# An antibody Fv against a Pacearchaeota nuclease domain

The starting design is an antibody Fv that lies across a helix, neighbouring strands and several loops of its target, a Phage-Barnase-EndoU-ColicinE5/D-RelE like nuclease 2 domain-containing protein from Candidatus Pacearchaeota. Every structure and effect described here comes from computer prediction, and none is measured.

Target sequence: MKDSSKEVKELINHYKEKGIVFGKEINFIIKRIELSKENIEKEIFTCKNLYFTDKQAKDNEVRYVLYFIYTHKRGRQYVLTFRDNNIRIITAFPLGRRTIKKYKKKGLNI

Starting design: VH: QVQLQESGPGLVKPSETLSLTCTVSGYSITKGYAWNWIRQPFGKGLEWMGYIFFNGKTVFNPSLKNRVTISRDTSKNQFSLKLSSVTAADTAVYYCARYATPFIIDYWGQGTTVTVSS VL: DIQMTQSPSSLSASVGDRVTITCRASQDINKNLNWYQQKPGKAPKLLIYYASGLQSGVPSRFSGSGSGTDYTFTISSLQPEDIATYFCQQASISGQTFGGGTKLEIK

Computed backbone of the complex, before any changes:
Amino acid sequence: MKDSSKEVKELINHYKEKGIVFGKEINFIIKRIELSKENIEKEIFTCKNLYFTDKQAKDNEVRYVLYFIYTHKRGRQYVLTFRDNNIRIITAFPLGRRTIKKYKKKGLNI
Amino acid sequence: QVQLQESGPGLVKPSETLSLTCTVSGYSITKGYAWNWIRQPFGKGLEWMGYIFFNGKTVFNPSLKNRVTISRDTSKNQFSLKLSSVTAADTAVYYCARYATPFIIDYWGQGTTVTVSS
Amino acid sequence: DIQMTQSPSSLSASVGDRVTITCRASQDINKNLNWYQQKPGKAPKLLIYYASGLQSGVPSRFSGSGSGTDYTFTISSLQPEDIATYFCQQASISGQTFGGGTKLEIK
């Protein structure tokens, strides 16, 4: 699994002036990850604590799965695309200890 | 439908500046994408020359030794190529093209041939 | 600068044959590689993106694979309308490099 964090940071920098497009599911996403739209934007735009990014071809587009790790038991993942010339959040989830341990053990390239 | 059409002189004298314009219909060049120039010498491969991004930022192929300028006229929905100090090696078919994320060219112009000759 | 070495430069095959074309990058390009078809007198057309993704409307006999520096484009059963030149392209937000092309002809 190859880390795509350098690439995704460059893409975010190119598109960030247009903001982030949140889909119809945004209220569920906000509740699930317990973070406001404003703070989601800050996290994505800064990429602070971005640990790893997976790049995937899915549903006739390329998607980026960004893994943010804050402690050994707390993190977030975001699934992004750059569809229609915008940064689009497809979904987001909290990360727990088991998932964080899995990624730290599997691949530690930043 | 999105369409790109190249226009400009087909013949350019050595040492002069090659100048081409791409007229875009069906999409505003300031709303998205990167707008590219790509050339193909006769019987040879494709060479990317550079692009202008929807926000006006430009990126150029460093191998063209800063001979390339790309600009736009947003009121006409056009973007243009200037290639300075041309030689016979610059004889090619020139394409304008739309560059979409994640890094594909999804629309091409039909191409225009430019010959550099005295 | 990333260099792309495409092989073969030309290829003859019969209708129904399996056709394979390769591209090698001078460094790891992380599957940022596309395949285009160009028919005589026409602009290229995208077939494959991100090494293996099939562009919408492209027949399923076309496929791509590979990772790192080595990439392969395949036509599973050659059709008469597949006569064209095929190009690989390494592409990123900062630049693009095309392979030299493969001219495909029918025997």
């Amino acid at each position: 699994m190859k880390d795509s964090s350098k690439e995704v940071k460059e893409l975010i920098n190119h598109y960030k002036e247009k903001g982030i497009v949140f889909g119809k599911e945004i209220n569920f996403i906000i509740k699930r990850i317990e973070l406001s739209k404003e703070n989601i934007e800050k996290e994505i735009f800064t990429c602070k604590n971005l640990y790893f990014t997976d790049k995937q071809a899915k549903d006739n587009e390329v998607r980026y799965v960004l893994y943010f790790i804050y402690t050994h038991k707390r993190g977030r993942q975001y699934v992004l695309t750059f569809r229609d010339n915008n940064i689009r959040i497809i979904t987001a989830f909290p990360l727990g200890r088991r998932t964080i341990k899995k990624y730290k053990k599997k691949g530690l390239n930043i | 439908q999105v369409q790109l059409q190249e226009s400009g002189p087909g013949l350019v004298k050595p040492s002069e500046t090659l100048s081409l314009t791409c007229t875009v219909s069906g999409y505003s060049i300031t709303k998205g994408y990167a707008w590219n120039w790509i050339r193909q010498p006769f019987g040879k491969g494709l060479e990317w020359m550079g692009y202008i991004f929807f926000n006006g930022k430009t990126v150029f192929n460093p191998s063209l030794k800063n001979r390339v300028t790309i600009s736009r006229d947003t009121s006409k929905n056009q973007f243009s190529l200037k290639l300075s100090s041309v030689t016979a090696a610059d004889t090619a078919v020139y394409y304008c093209a739309r560059y979409a994320t994640p890094f594909i060219i999804d629309y091409w112009g039909q191409g225009t041939t430019v010959t550099v000759s005295s | 600068d990333i260099q792309m070495t495409q092989s073969p430069s030309s290829l003859s095959a019969s209708v129904g044959d399996r056709v394979t074309i390769t591209c090698r990058a001078s460094q790891d390009i992380n599957k940022n590689l596309n395949w285009y078809q160009q028919k005589p007198g026409k602009a290229p057309k995208l077939l494959i993106y991100y090494a293996s993704g099939l562009q919408s409307g492209v027949p399923s006999r076309f496929s791509g694979s590979g990772s790192g520096t080595d990439y392969t484009f395949t036509i599973s059963s050659l059709q008469p309308e597949d006569i064209a030149t095929y190009f690989c392209q390494q592409a990123s937000i900062s630049g693009q490099t095309f392979g030299g092309g493969t001219k495909l002809e029918i025997k």

Binder residues carry HC (heavy chain) or LC (light chain), and unprefixed residues belong to the target. Numbering is sequential along each chain.

HC F53, HC F54 and HC F103 cover the helix at E7, L11, H14, Y15 and K18. LC Y50 rests on strand residues K55, A57 and V62, while CDR-H1 reaches loop residue N85 and CDR-L1 reaches K2 and S4. Each variant is built on, and compared with, the baseline, meaning the best design so far.

## CDR-H1 and the surrounding loops

The variant HC K31->R / HC Y33->F / HC T101->Q gives a predicted gain. In CDR-H1, HC R31 trades a backbone hydrogen bond to K18 for a salt bridge with D84. HC F33, lacking the hydroxyl, leaves N85 for L11 and Y15, a fitting hydrophobic patch for a phenyl ring. In CDR-H3, HC Q101 moves from F82 to E61 and hydrogen-bonds to the V62 backbone. Any of the three may be responsible, and all enter the baseline.

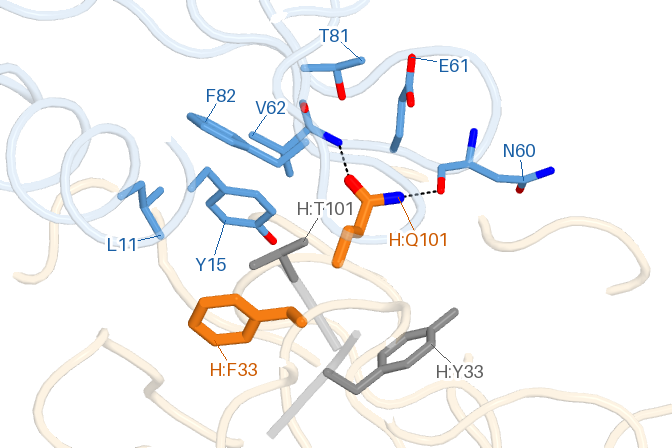
HC T101->Q and HC Y33->F near target L11, Y15, E61, V62 and F82, with old side chains gray, new ones orange and target residues blue. Here and below, any dashes link polar atoms that lie close in one sampled model; the text follows the consensus of the predictions, so the two can differ.

HC F53->S / LC Y50->D / LC L54->M brings a large predicted loss. The model cannot place this variant with confidence. In CDR-H2, HC F53 had covered H14; in CDR-L2, LC Y50 had covered K55, Q56, A57 and V62, while LC L54 only grazed N60. Replacing two contacting rings with small polar groups plausibly removes too much packing.

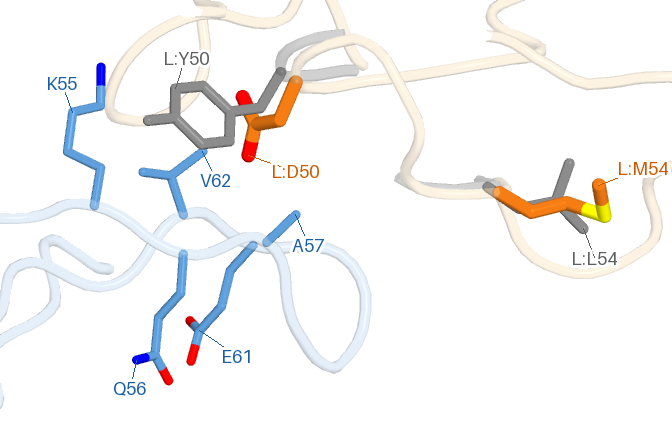
LC Y50->D and LC L54->M, laid onto the earlier design's pose, near target K55, Q56, A57 and V62.

With HC T30->N / HC F33->K, the prediction is essentially unchanged. HC N30 loses the backbone hydrogen bond to N85, and HC K33 leaves L11 and Y15 to form a salt bridge and a backbone hydrogen bond with D84. The charge pairing may compensate for the lost packing. The baseline stays.

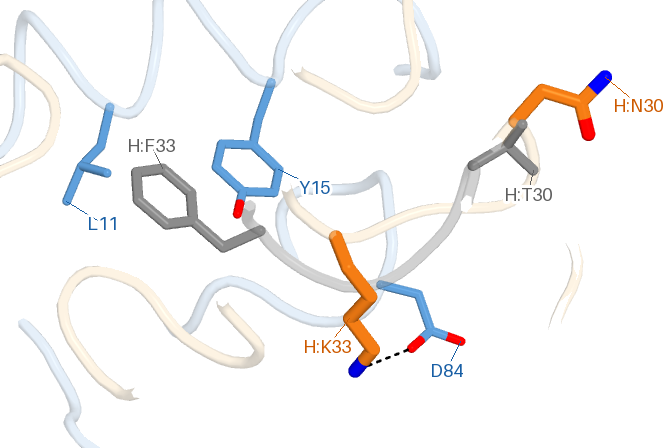
HC F33->K and HC T30->N beside target L11, Y15 and D84.

## CDR-H3 and its neighbours

A predicted gain follows from HC Y99->E / LC Q96->H. Neither position, in CDR-H3 and CDR-L3 respectively, touches the target consistently before or after. Nearby, HC P102 gains packing on Y15 and HC I104 on E61, while LC I93 loses H14. An indirect effect on loop shape is possible, but the contacts do not establish a cause. Both substitutions join the baseline.

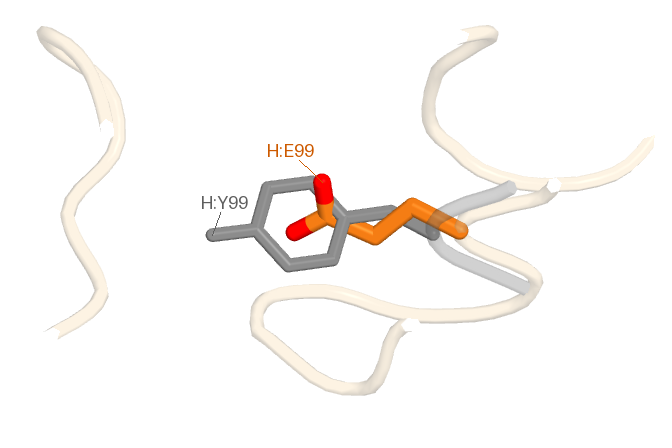
HC Y99->E, with no target residue close enough to be drawn.

For HC N55->V / LC N30->Y / LC Y50->R, the predicted loss is large. No reliable binding arrangement emerges. HC N55 had only brushed H14, but LC N30 in CDR-L1 had packed on K2 and hydrogen-bonded to S4. Tyrosine may not fit there, and an arginine replacing the LC Y50 ring may be repelled by K55.

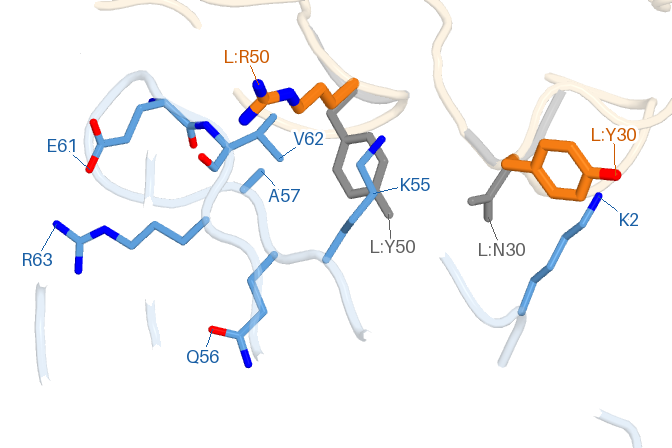
LC Y50->R and LC N30->Y, laid onto the earlier design's pose, near target K2, K55, A57 and V62.

HC F53->Y / HC Q101->S makes no appreciable predicted difference. HC Y53 covers H14 just as phenylalanine does. The short HC S101 gives up glutamine's packing on E61 and its hydrogen bond, which in this baseline goes to the N60 backbone; meanwhile LC Q55 picks up N60. The glutamine contacts therefore seem dispensable here. Neither substitution is kept.

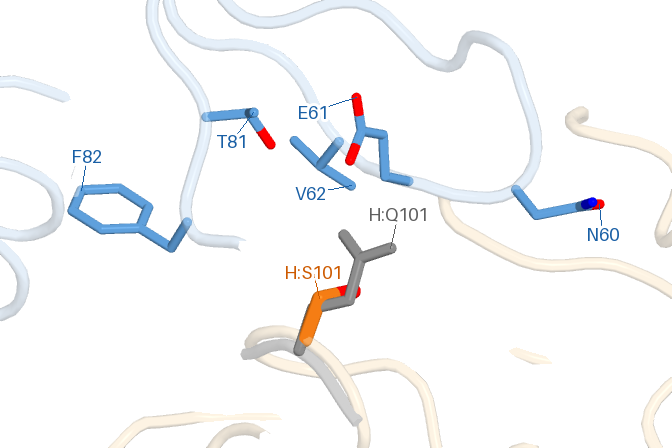
HC Q101->S near target N60, E61, V62 and F82.

The pair HC R31->F / HC P102->R produces a large predicted loss. HC F31 rests on N85 but cannot form the salt bridge with D84. At the CDR-H3 tip, HC P102 had fitted against L11, Y15 and F82, whereas arginine lies along E7 and L11. A compact, nonpolar ring probably suits that hydrophobic patch better than a long charged chain, though the lost salt bridge may also matter.

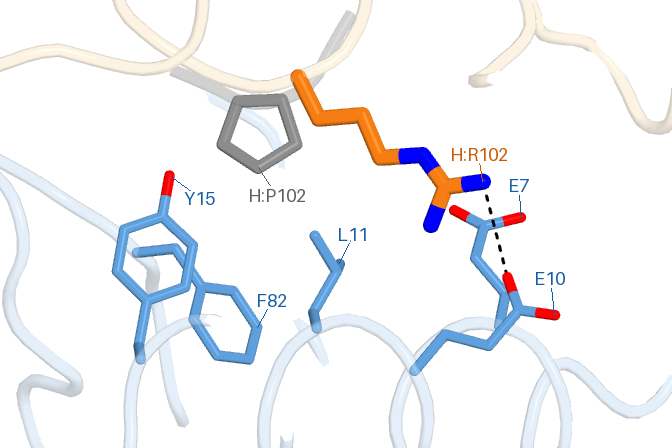
HC P102->R among target E7, L11, Y15 and F82.

## The helix face and the D84–N85 loop

HC F54->Q / HC N55->R / LC S56->T results in a predicted loss. In CDR-H2, HC F54 had packed across H14, Y15, K18 and N85, while glutamine offers hydrogen bonds to H14 and N85. HC R55 adds contacts with H14 and a salt bridge with E17, and LC T56 in CDR-L2 adds a hydrogen bond to N60. These polar gains apparently do not repay the lost ring and the lost contact between HC I104 and E61.

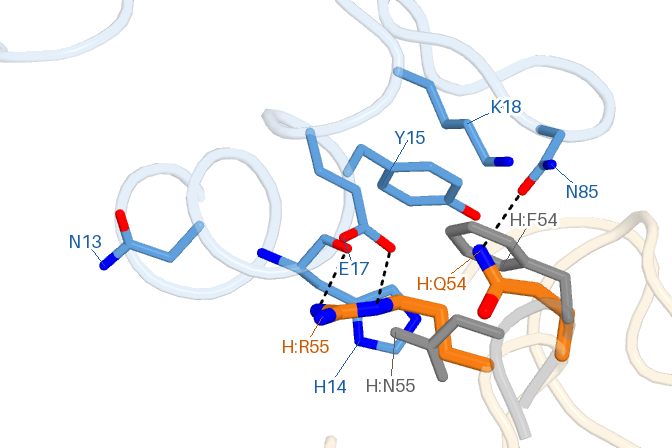
HC F54->Q and HC N55->R along target H14, Y15, E17, K18 and N85.

The outcome of HC T30->I / HC P102->D is a large predicted loss. The modelled placement is too uncertain to read new contacts from. HC T30 had bonded to N85 through its backbone, but an earlier variant lost that bond without penalty. Suspicion thus falls on HC D102, which would put a carboxylate against L11, Y15 and F82 and remove proline's restraint on the loop.

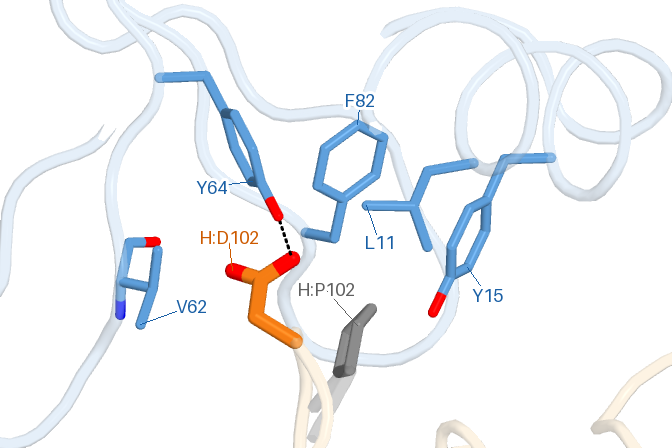
HC P102->D beside target L11, Y15, V62 and F82.

With HC F54->I / LC S56->L comes a predicted loss. LC L56 retains the backbone hydrogen bond to N60, but HC I54 keeps only N85 among phenylalanine's partners. HC P102 also loses Y15. Hydrophobicity alone seems insufficient at HC 54, where a broad, flat ring can span the helix surface.

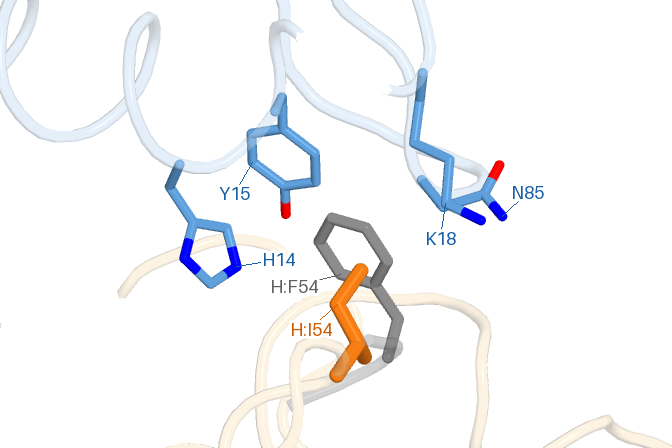
HC F54->I near target H14, Y15, K18 and N85.

## The light chain on the strands and loops

HC G32->V / LC G53->L leaves the prediction about level. Both glycines had made only glancing contact. In CDR-H1, HC V32 now bonds to N85 through its backbone, and in CDR-L2, LC L53 packs on A57. However, HC Q101 loses N60 and E61, and HC P102 loses Y15, so the changes may cancel. The baseline is retained.

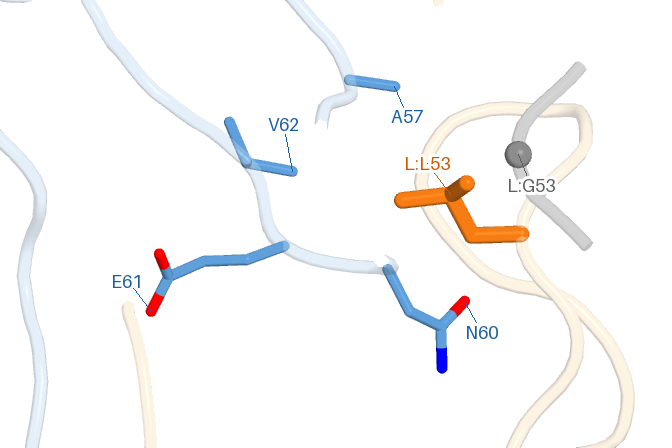
LC G53->L near target A57, N60, E61 and V62.

The prediction also holds steady for LC D28->I / LC S56->N. In CDR-L1, LC I28 gives up the packing and salt bridge with K2, and LC N30 loses its bond to S4. LC N56 keeps the backbone bond to N60 and adds packing there. The contacts near the target's N-terminus appear to contribute little, unless this packing offsets them. Neither substitution is adopted.

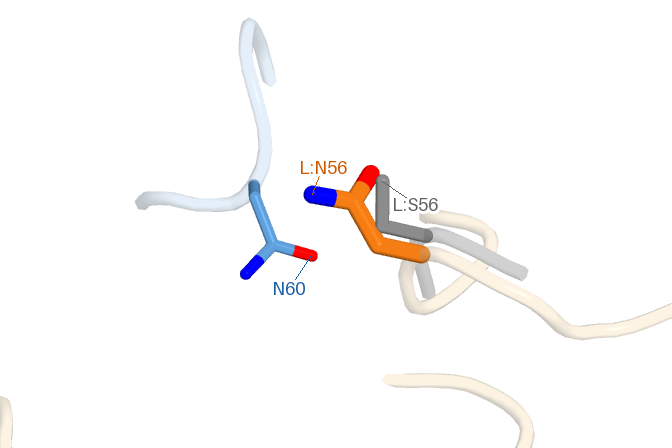
LC S56->N next to target N60.

HC G32->E / LC Y50->D leads to a predicted loss. HC E32 finds no stable partner, and its charge may be unwelcome near D84. LC D50 keeps K55, A57 and V62 and forms a salt bridge with K55, but loses Q56. Either substitution could be responsible, so the new salt bridge is no guarantee of improvement.

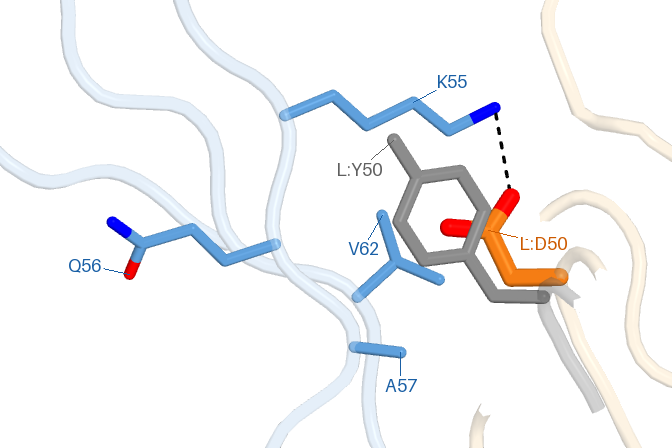
LC Y50->D against target K55, Q56, A57 and V62.

LC Y49->F / LC Y50->Q is predicted to be roughly neutral. Framework residue LC F49 stays on A57 and N60, but loses packing on E61 and V62 and the hydrogen bonds to the N60 and E61 backbones. LC Q50 hydrogen-bonds to K55 and packs on A57 and V62. A ring is apparently not essential at LC 50, since a neutral side chain with enough reach can serve. The baseline is unchanged.

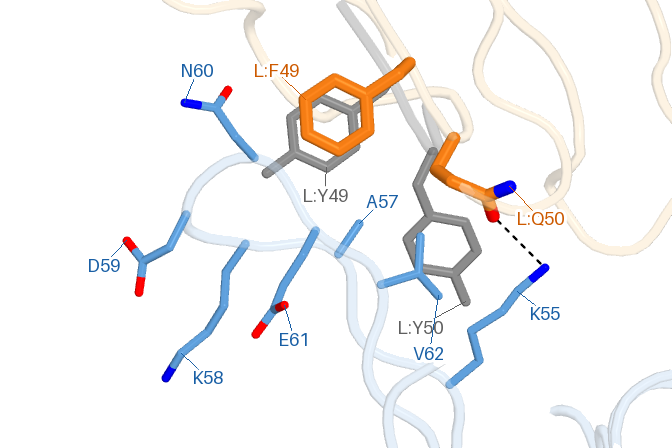
LC Y49->F and LC Y50->Q over target K55, A57, N60, E61 and V62.

## The surface around L11 and Y15

HC F33->Q / HC F54->Y shows a large predicted loss. HC Q33 gives up the packing on L11 and Y15 and merely skims Y15 and D84, without the salt bridge that lysine made. HC Y54 keeps Y15, K18 and N85 and exchanges packing on H14 for a hydrogen bond to its backbone. The uncompensated loss at HC 33 is the likelier cause, although the added hydroxyl may contribute.

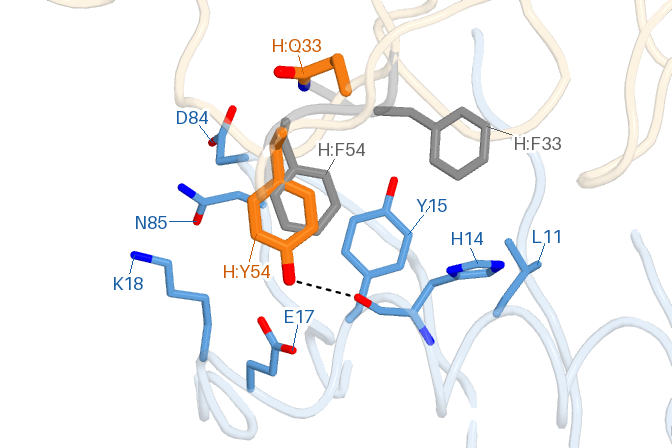
HC F54->Y and HC F33->Q near target L11, H14, Y15, K18, D84 and N85.

For HC F33->I / LC Y50->F / LC S56->T, the result is a predicted loss. LC F50 preserves all of tyrosine's packing partners, and LC T56 still hydrogen-bonds to N60. HC I33 holds Y15 but no longer reaches L11, and HC I104 loses E61. Reduced coverage of the helix is a plausible explanation.

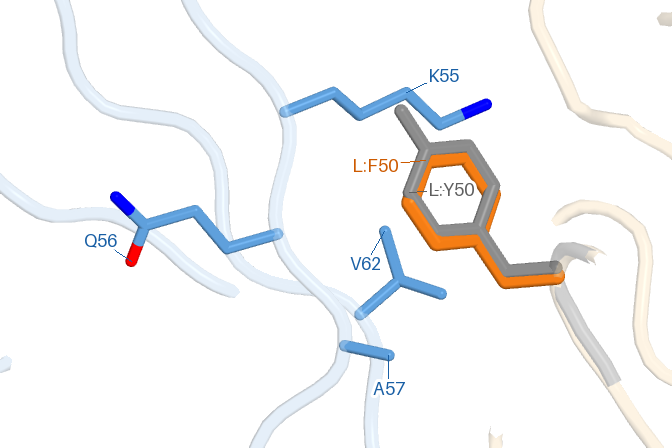
LC Y50->F against target K55, Q56, A57 and V62.

## The whole interface

The best design overall carries HC K31->R / HC Y33->F / HC Y99->E / HC T101->Q / LC Q96->H. It shows a large predicted gain over the start, with moderate confidence in the modelled interface.

Final design: VH: QVQLQESGPGLVKPSETLSLTCTVSGYSITRGFAWNWIRQPFGKGLEWMGYIFFNGKTVFNPSLKNRVTISRDTSKNQFSLKLSSVTAADTAVYYCAREAQPFIIDYWGQGTTVTVSS VL: DIQMTQSPSSLSASVGDRVTITCRASQDINKNLNWYQQKPGKAPKLLIYYASGLQSGVPSRFSGSGSGTDYTFTISSLQPEDIATYFCQQASISGHTFGGGTKLEIK

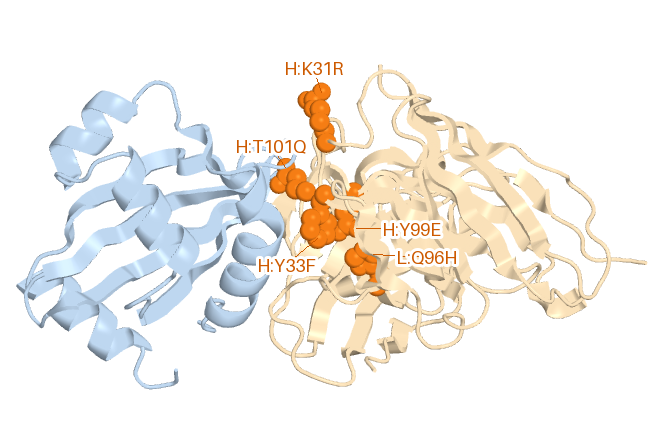
The whole final complex, with the target pale blue, the binder pale orange and side chains that differ from the start as orange spheres.

Because substitutions came in groups, the preferences at single positions are inferences. The predictions favor a nonpolar core over target L11, Y15 and F82, formed by proline at HC 102 and phenylalanine at HC 33, with HC F103 alongside. Lysine at HC 33 appears tolerable when it pairs with D84. They also favor phenylalanine at HC 54 across H14, Y15 and K18, an aromatic ring at HC 53, and arginine at HC 31 facing D84. Over K55, A57 and V62, LC 50 does best with a sizeable neutral residue such as tyrosine or glutamine. HC E99 and LC H96 are favored as a pair despite making no steady contact, while HC 101 and LC 28 seem more permissive.

The predictions argue against charge at HC 102 or LC 50, against isoleucine or glutamine at HC 33 or HC 54, and against giving up the HC F54 ring for extra polar contacts at the rim.